Client: The target is a DUF2795 domain-containing protein from Legionella, possibly just one domain of it: MSRSQDINPIEVQKYLKGINFPASKQNIIDCAKKNGAPSEVVDTIKNIKEEQFSSPTDISKHINKH

My starting antibody Fv is: VH: QVQLQESGPGLVKPSETLSLTCTVSGGSISSNNLDLGWIRQPPGKGLEWIGSIDSSGSPYYNPSLKSRVTISVDTSKNQFSLKMNSMTAADTAVYYCARQQDLFYLLLRDDDSDVEYYWGQGTLVTVSS VL: QSALTQPPSVSGAPGQRVAISCTGSSAGSLFSGMVHWYQQLPRTAPKLLIYGNDKRASGVPDRFSGSQSGTSASLVITGLQPEDEADYFCQSVDLDSYLGVFGTGTKVTVL

Computed backbone of the complex, before any changes:
Amino acid sequence: MSRSQDINPIEVQKYLKGINFPASKQNIIDCAKKNGAPSEVVDTIKNIKEEQFSSPTDISKHINKH
Amino acid sequence: QVQLQESGPGLVKPSETLSLTCTVSGGSISSNNLDLGWIRQPPGKGLEWIGSIDSSGSPYYNPSLKSRVTISVDTSKNQFSLKMNSMTAADTAVYYCARQQDLFYLLLRDDDSDVEYYWGQGTLVTVSS
Amino acid sequence: QSALTQPPSVSGAPGQRVAISCTGSSAGSLFSGMVHWYQQLPRTAPKLLIYGNDKRASGVPDRFSGSQSGTSASLVITGLQPEDEADYFCQSVDLDSYLGVFGTGTKVTVL
Repeated sequence: MSRSQDINPIEVQKYLKGINFPASKQNIIDCAKKNGAPSEVVDTIKNIKEEQFSSPTDISKHINKH
Repeated sequence: QVQLQESGPGLVKPSETLSLTCTVSGGSISSNNLDLGWIRQPPGKGLEWIGSIDSSGSPYYNPSLKSRVTISVDTSKNQFSLKMNSMTAADTAVYYCARQQDLFYLLLRDDDSDVEYYWGQGTLVTVSS
Repeated sequence: QSALTQPPSVSGAPGQRVAISCTGSSAGSLFSGMVHWYQQLPRTAPKLLIYGNDKRASGVPDRFSGSQSGTSASLVITGLQPEDEADYFCQSVDLDSYLGVFGTGTKVTVL
């Protein structure tokens, strides 16, 4: 029920310090966990449909994809 | 040292198409996490992004200009370009090309290395009959 | 495209503190919560000053600082010097187009 569809991308991005691009979804999940992301943020990342990301902006626009 | 230089006409007639080229020297145009884009500034006024292309080739255009703007990249010439159709007097501005890090990436940095951003000197384009 | 709101001008004597606000609309998408600041000297391209709300670009003195809260950001210049006379622009990211959005610009005058 609790989906992450309207989360501000900044609330996810602040846990992605040190990420390298291009990145897989698993790379992003691992980075977020290493940086102490709460489960809500990790679940938001897991629910993104895309599997590869070329930039932080690319991540952000797919978080808010409806 | 990476440098960007705009080239193209300084005068364009109303309804005609503006074509500008940005030449990158001192480094490769292709790089991860670096966007290529165009910004304009009407004389004595503020700055406006026209559009950009990210390292994967995905374009991002200003919605108010999207119908008449195309940005393209020619990696073999180390150049990228702006084409803007249907020019009017309201389009008179200094046009800057830029190569810079992704705007969200600037928030995510975990080191003290220099931020990579490079803007050309700008070129005035006047739209007049 | 709409712009972020900045005061048109601020002024201060040498050594004083000035602050420049940058405000997004509460109903709009133009303010992502992430703000960069640029300094533009006359007839030159803008120079990156502050990035990621509060981080100084290389070579920028520590008398420049930035902060962000809600839909607003602030650039503060302490110890104002004559060379600080310039136009200052904030920039955020539009969460609908994912393109940069500049503020309206603020002219800083050193008295």

Where does it sit?

Consultant: All structures and binding effects here are computed predictions, not measurements. H: and L: mark the antibody's heavy and light chains, each numbered sequentially; unprefixed residues are the target's. CDR-H3 lies across helical residues I10, Q13, P56, T57 and S60 and reaches loop residues L16 and K17. CDR-H2 meets S54, T57 and K61, while the light chain touches P9, I10, T57, S60 and K61.

Client: Do H:S56G, H:Y60D and H:D102N together improve recognition?

Consultant: H:S56 hydrogen-bonds to S54, H:Y60 lies against T57 and bonds to K61, and H:D102 bonds to T57's side chain and backbone. No, predicted recognition worsens. H:D60 forms a salt bridge with K61, but glycine loses the S54 bond and H:N102 loses the backbone bond, which may outweigh it.

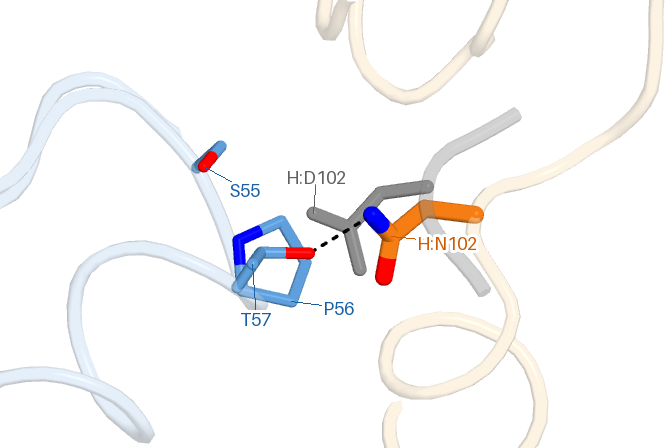
H:D102N beside S55, P56 and T57, with the old side chain gray, the new one orange and the target blue. These views use one predicted model apiece and draw its polar contacts as dashes; only those that persist from model to model count as bonds in the text.

Client: My budget only covers improvements. Does H:N32L with H:D102Y qualify?

Consultant: H:N32, in CDR-H1, grazes F21; H:D102 holds T57. It doesn't; predicted binding falls sharply. No reliable pose emerges. Possibly tyrosine is too bulky to reproduce aspartate's bonds.

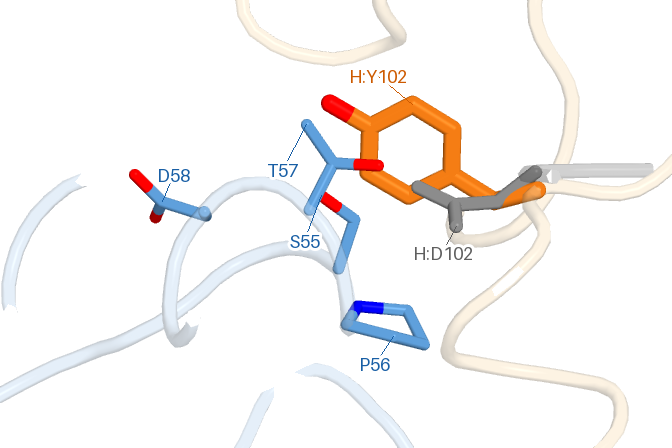
H:D102Y, overlaid on the earlier pose, near S55, P56, T57 and D58.

Client: Can I order H:S55H, H:Q101N and L:K55V without losing binding?

Consultant: H:S55 skims S54; the others make no lasting contact. Yes, binding is expected to hold steady. Histidine bonds to S54's backbone without evident benefit, so the starting design remains the current lead.

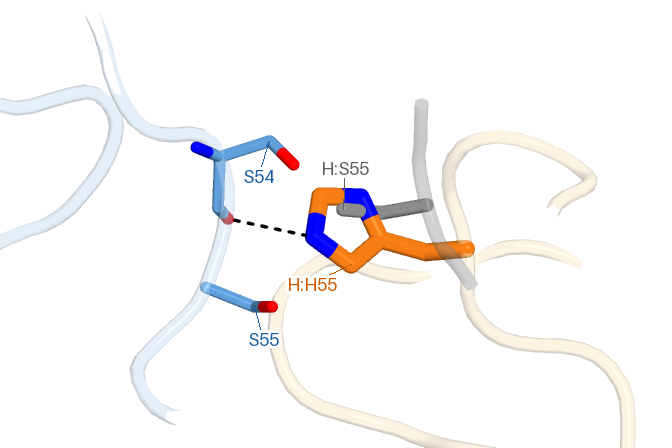
H:S55H beside S54 and S55.

Client: Is binding better after H:D54E, H:L108E and L:Y98Q, or not?

Consultant: H:D54 brushes S54 and S55, H:L108 rests on Q13 and L16, and L:Y98, in CDR-L3, covers T57, S60 and K61. Not. It's predicted to be much worse, with no dependable pose. Putting a charge beside greasy L16 and removing an aromatic ring could both hurt.

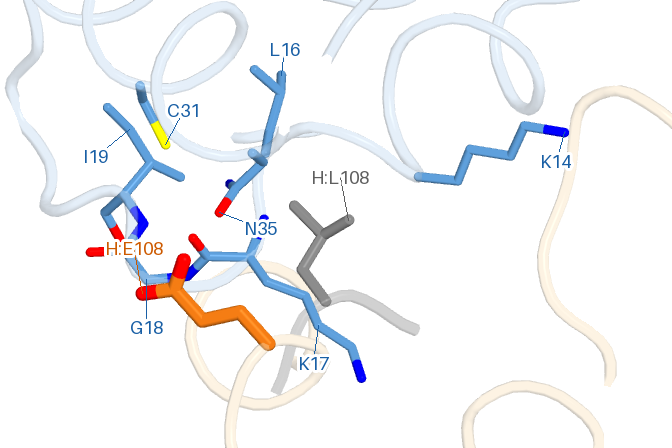
H:L108E, overlaid on the earlier pose, near K14, L16, K17, G18 and I19.

Client: Should I avoid H:D102V with L:S32N and L:G33R?

Consultant: H:D102 bonds twice to T57; the two CDR-L1 residues lightly touch I10, and L:S32 also N8. Yes, predicted binding drops steeply. The placement becomes uncertain. Valine's side chain cannot hydrogen-bond, a plausible cause, though arginine may also crowd the loop.

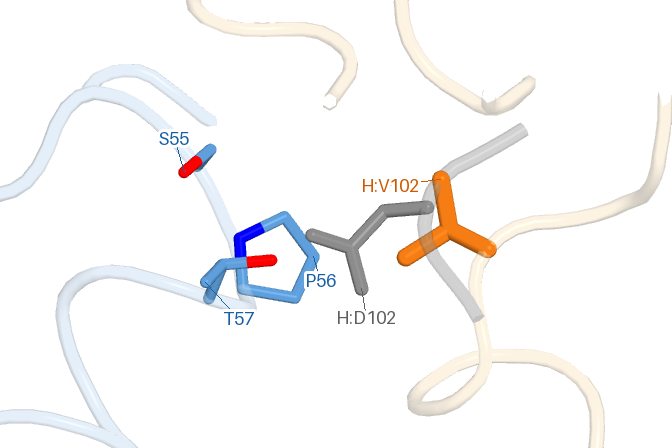
H:D102V near S55, P56 and T57.

Client: Do H:S55H, H:L103F and H:Y105E improve recognition?

Consultant: H:S55 skims S54, H:L103 has no stable contact, and H:Y105 leans on P56. Yes, predicted recognition improves, and this becomes the current lead. Histidine again bonds to S54's backbone, H:F103 makes no firm contact, and H:E105 touches P56 more lightly. H:F104 gains P9 and H:L107 gains Q13, while H:D110 loosens from K17. Since the earlier histidine variant is neutral, CDR-H3 settling differently may explain the gain.

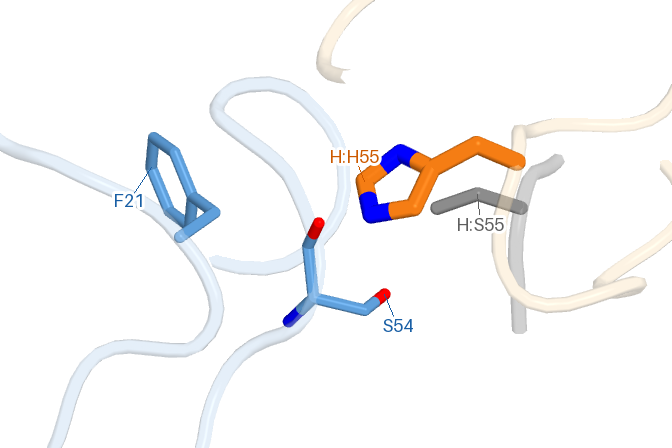
H:S55H with F21 and S54.

Client: Does H:L108Q with L:V93I earn a place in my budget?

Consultant: In the current lead, H:L108 contacts K14 and L16; L:V93 stays off the target. It does; predicted binding goes up, so both edits carry forward. Glutamine bonds to Q13 and nestles against L16, I19 and P56. H:N33 also reaches P56, while L:M34 leaves I10. An uncharged amide plausibly suits this partly polar, partly greasy patch, though L:V93I could help indirectly.

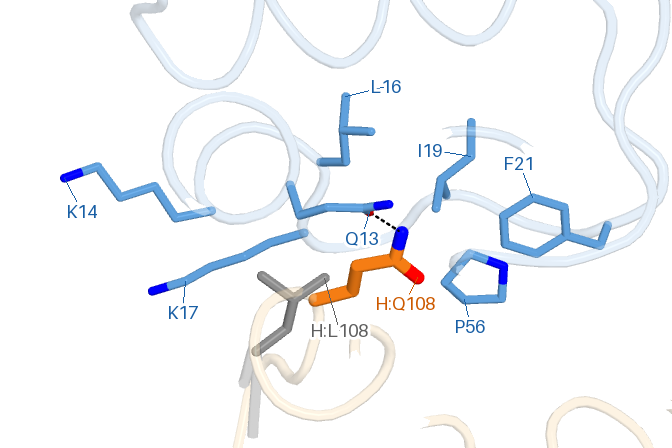
H:L108Q among Q13, L16, I19 and P56.

Client: Can I safely order H:D110N, L:L95S and L:Y98F?

Consultant: H:D110 grazes K17 and G18, L:L95 rests on P9, and L:Y98 now also bonds to S60's backbone. No, predicted binding drops. H:N110 settles against K17, but serine loses P9, and phenylalanine keeps the ring contacts without the bond. Either loss could be responsible.

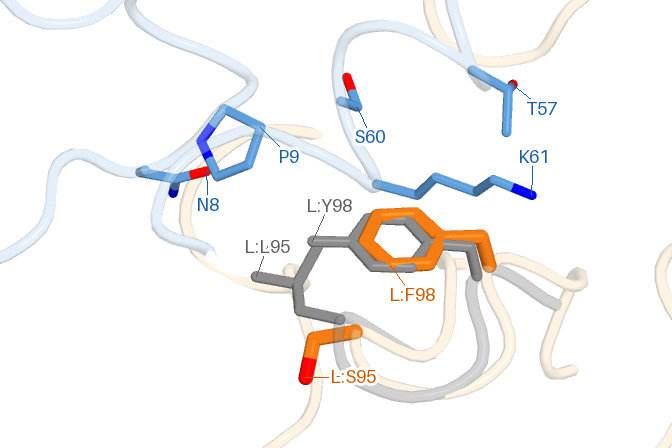
L:Y98F and L:L95S near P9, T57, S60 and K61.

Client: Is binding better after H:N32I, H:D54P and H:Q108Y?

Consultant: H:N32 and H:D54 only brush the target, while H:Q108 bonds to Q13. No, it's predicted to be worse. Tyrosine keeps that bond and adds K17, and the other two remain marginal. However, H:S56 loses its S54 bond and H:Y60 leaves T57, so proline may be distorting CDR-H2.

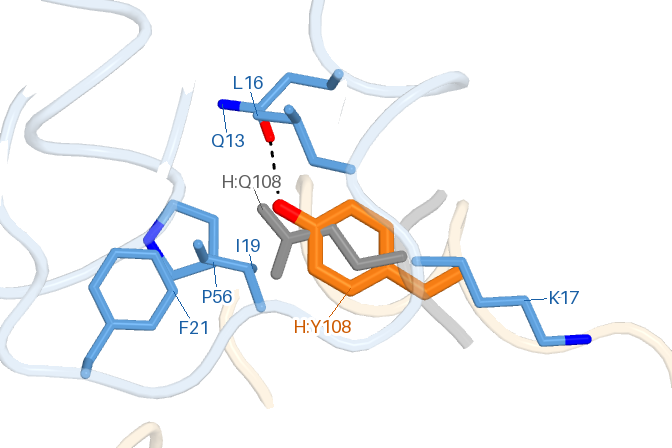
H:Q108Y among Q13, L16, K17, I19 and P56.

Client: Should H:D102G with H:F103W and H:D110R be avoided?

Consultant: H:D102 touches P56 and bonds to T57; H:F103 just reaches T57, and H:D110 skims K17 and G18. Yes, predicted binding drops heavily. The pose shifts, with glycine disengaged, tryptophan on Q13 and P56, and arginine grazing K14. Losing the T57 bonds probably contributes, as every variant replacing H:D102 fares worse.

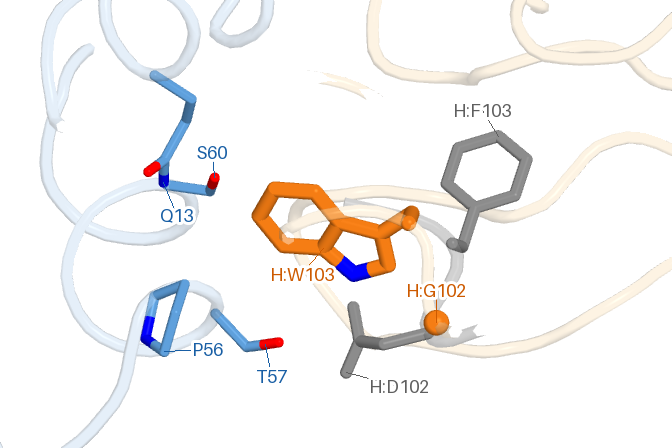
H:D102G and H:F103W near Q13, P56, T57 and S60, with the old binder overlaid on the new pose.

Client: Do H:S56K, L:S32G and L:Y98F improve recognition?

Consultant: H:S56 bonds to S54, L:S32 bonds through its backbone to N8, and L:Y98 bonds to S60's backbone. No, predicted recognition worsens. Glycine preserves the N8 bond, but lysine merely rests against S54 and phenylalanine again lacks the S60 bond. The missing hydroxyls are the likely cost.

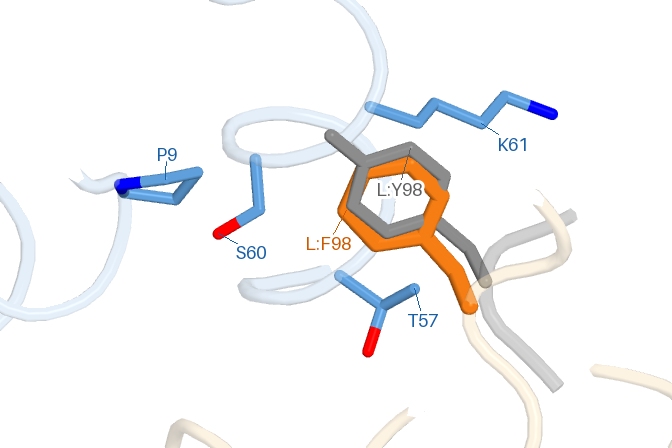
L:Y98F near P9, T57, S60 and K61.

Client: Does L:G33R with L:Y98Q qualify for my budget?

Consultant: L:G33 brushes I10, and L:Y98 spans T57, S60 and K61. It doesn't; predicted binding goes far down. Arginine still only brushes I10, and glutamine trades the ring's contacts for a bond to T57. The pose moves and CDR-H2 loses contacts, suggesting the ring helps set the orientation, though arginine may share the blame.

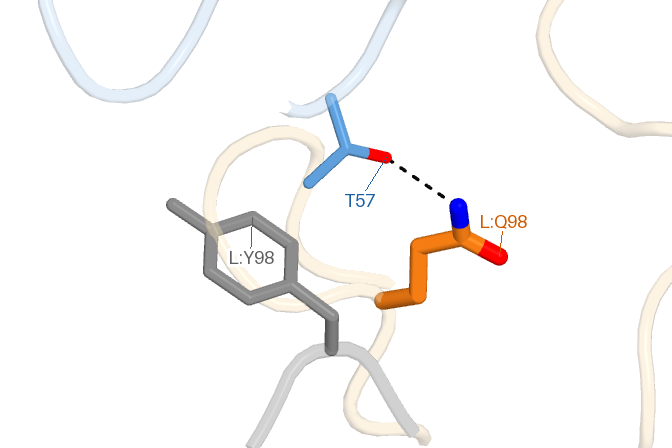
L:Y98Q beside T57, with the old binder overlaid on the new pose.

Client: Can I order H:D54Y, H:F104S and H:L107M without worry?

Consultant: H:D54 skims S54 and S55, H:F104 sits among P9, I10, Q13, P56, T57 and S60, and H:L107 touches I10 and Q13. No, expect a large loss of binding. Tyrosine meets S55 and methionine meets I10 and K14. Serine bonds to S60 but abandons P9, I10 and T57, probably leaving the central hollow underfilled.

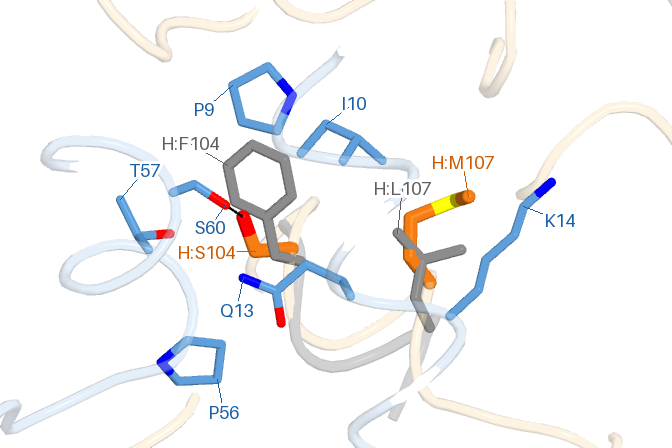
H:F104S and H:L107M near P9, I10, Q13, K14, P56, T57 and S60.

Client: Is binding better after H:S56H, H:F104E and H:E105Y, or not?

Consultant: H:S56 bonds to S54, H:F104 fills that hollow, and H:E105 touches P56. Not. It's predicted to be far worse. The restored tyrosine keeps P56, but histidine loses the S54 bond. Glutamate touches I10 and bonds to Q13 and S60, which seems poor compensation for burying a charge in place of a ring.

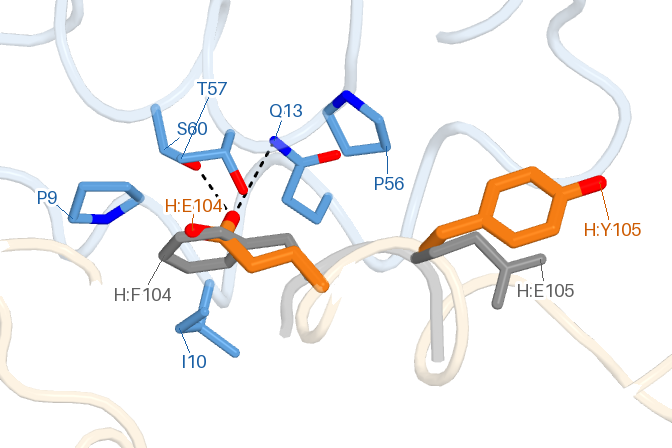
H:F104E and H:E105Y near P9, I10, Q13, P56, T57 and S60.

Client: Should I avoid H:F104S with H:L107F and H:R109K?

Consultant: H:F104 bridges both helical stretches, H:L107 touches I10 and Q13, and H:R109 grazes K17. Yes, predicted binding falls markedly. Serine bonds to T57 and S60 but loses P9 and I10, H:F107 keeps only I10, and lysine drifts clear. A ring nearby apparently cannot substitute for H:F104.

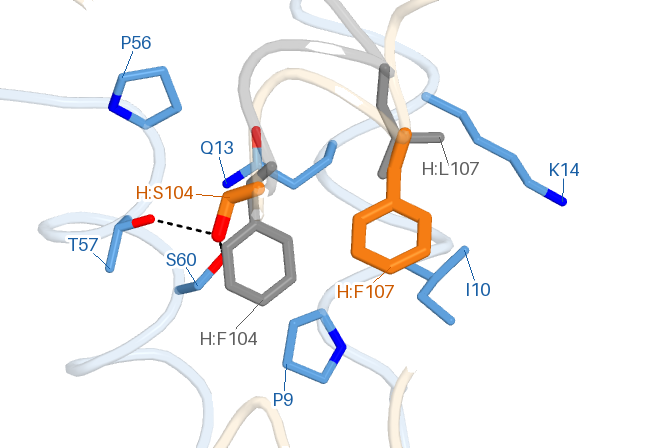
H:F104S and H:L107F near P9, I10, Q13, K14, P56, T57 and S60.

Client: Which design is best overall?

Consultant: The current lead, carrying H:S55H, H:L103F, H:Y105E, H:L108Q and L:V93I. Its predicted binding is far better than the start's, with moderate confidence in the interface. Its sequence is: VH: QVQLQESGPGLVKPSETLSLTCTVSGGSISSNNLDLGWIRQPPGKGLEWIGSIDHSGSPYYNPSLKSRVTISVDTSKNQFSLKMNSMTAADTAVYYCARQQDFFELLQRDDDSDVEYYWGQGTLVTVSS VL: QSALTQPPSVSGAPGQRVAISCTGSSAGSLFSGMVHWYQQLPRTAPKLLIYGNDKRASGVPDRFSGSQSGTSASLVITGLQPEDEADYFCQSIDLDSYLGVFGTGTKVTVL

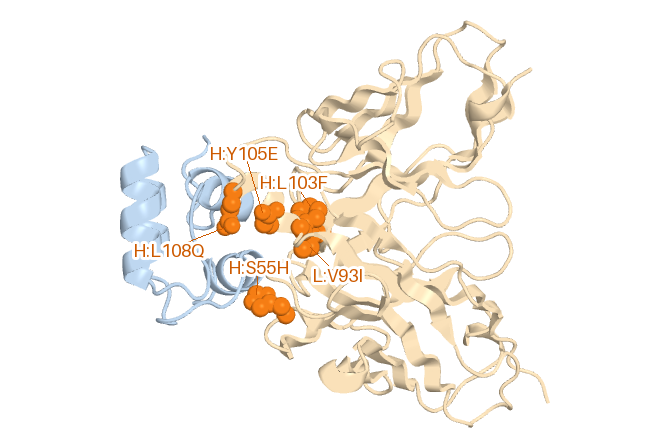
The final complex, target pale blue and binder pale orange, with changed side chains as orange spheres.

Client: So what does this target want?

Consultant: The predictions favor phenylalanine at H:104 between the helices, aspartate at H:102 bonding twice to T57, and tyrosine at L:98, with its ring over T57 and K61 and a bond to S60's backbone. Around these, they favor glutamine at H:108 for Q13 and the L16 patch, serine at H:56 for S54, tyrosine at H:60 against K61, and leucine at L:95 on P9.

They disfavor small or charged residues at H:104, replacing H:D102, and removing the ring or hydroxyl of L:Y98. Every variant combines edits, so individual roles remain inferences, but new hydrogen bonds repeatedly fail to make up for lost aromatic packing.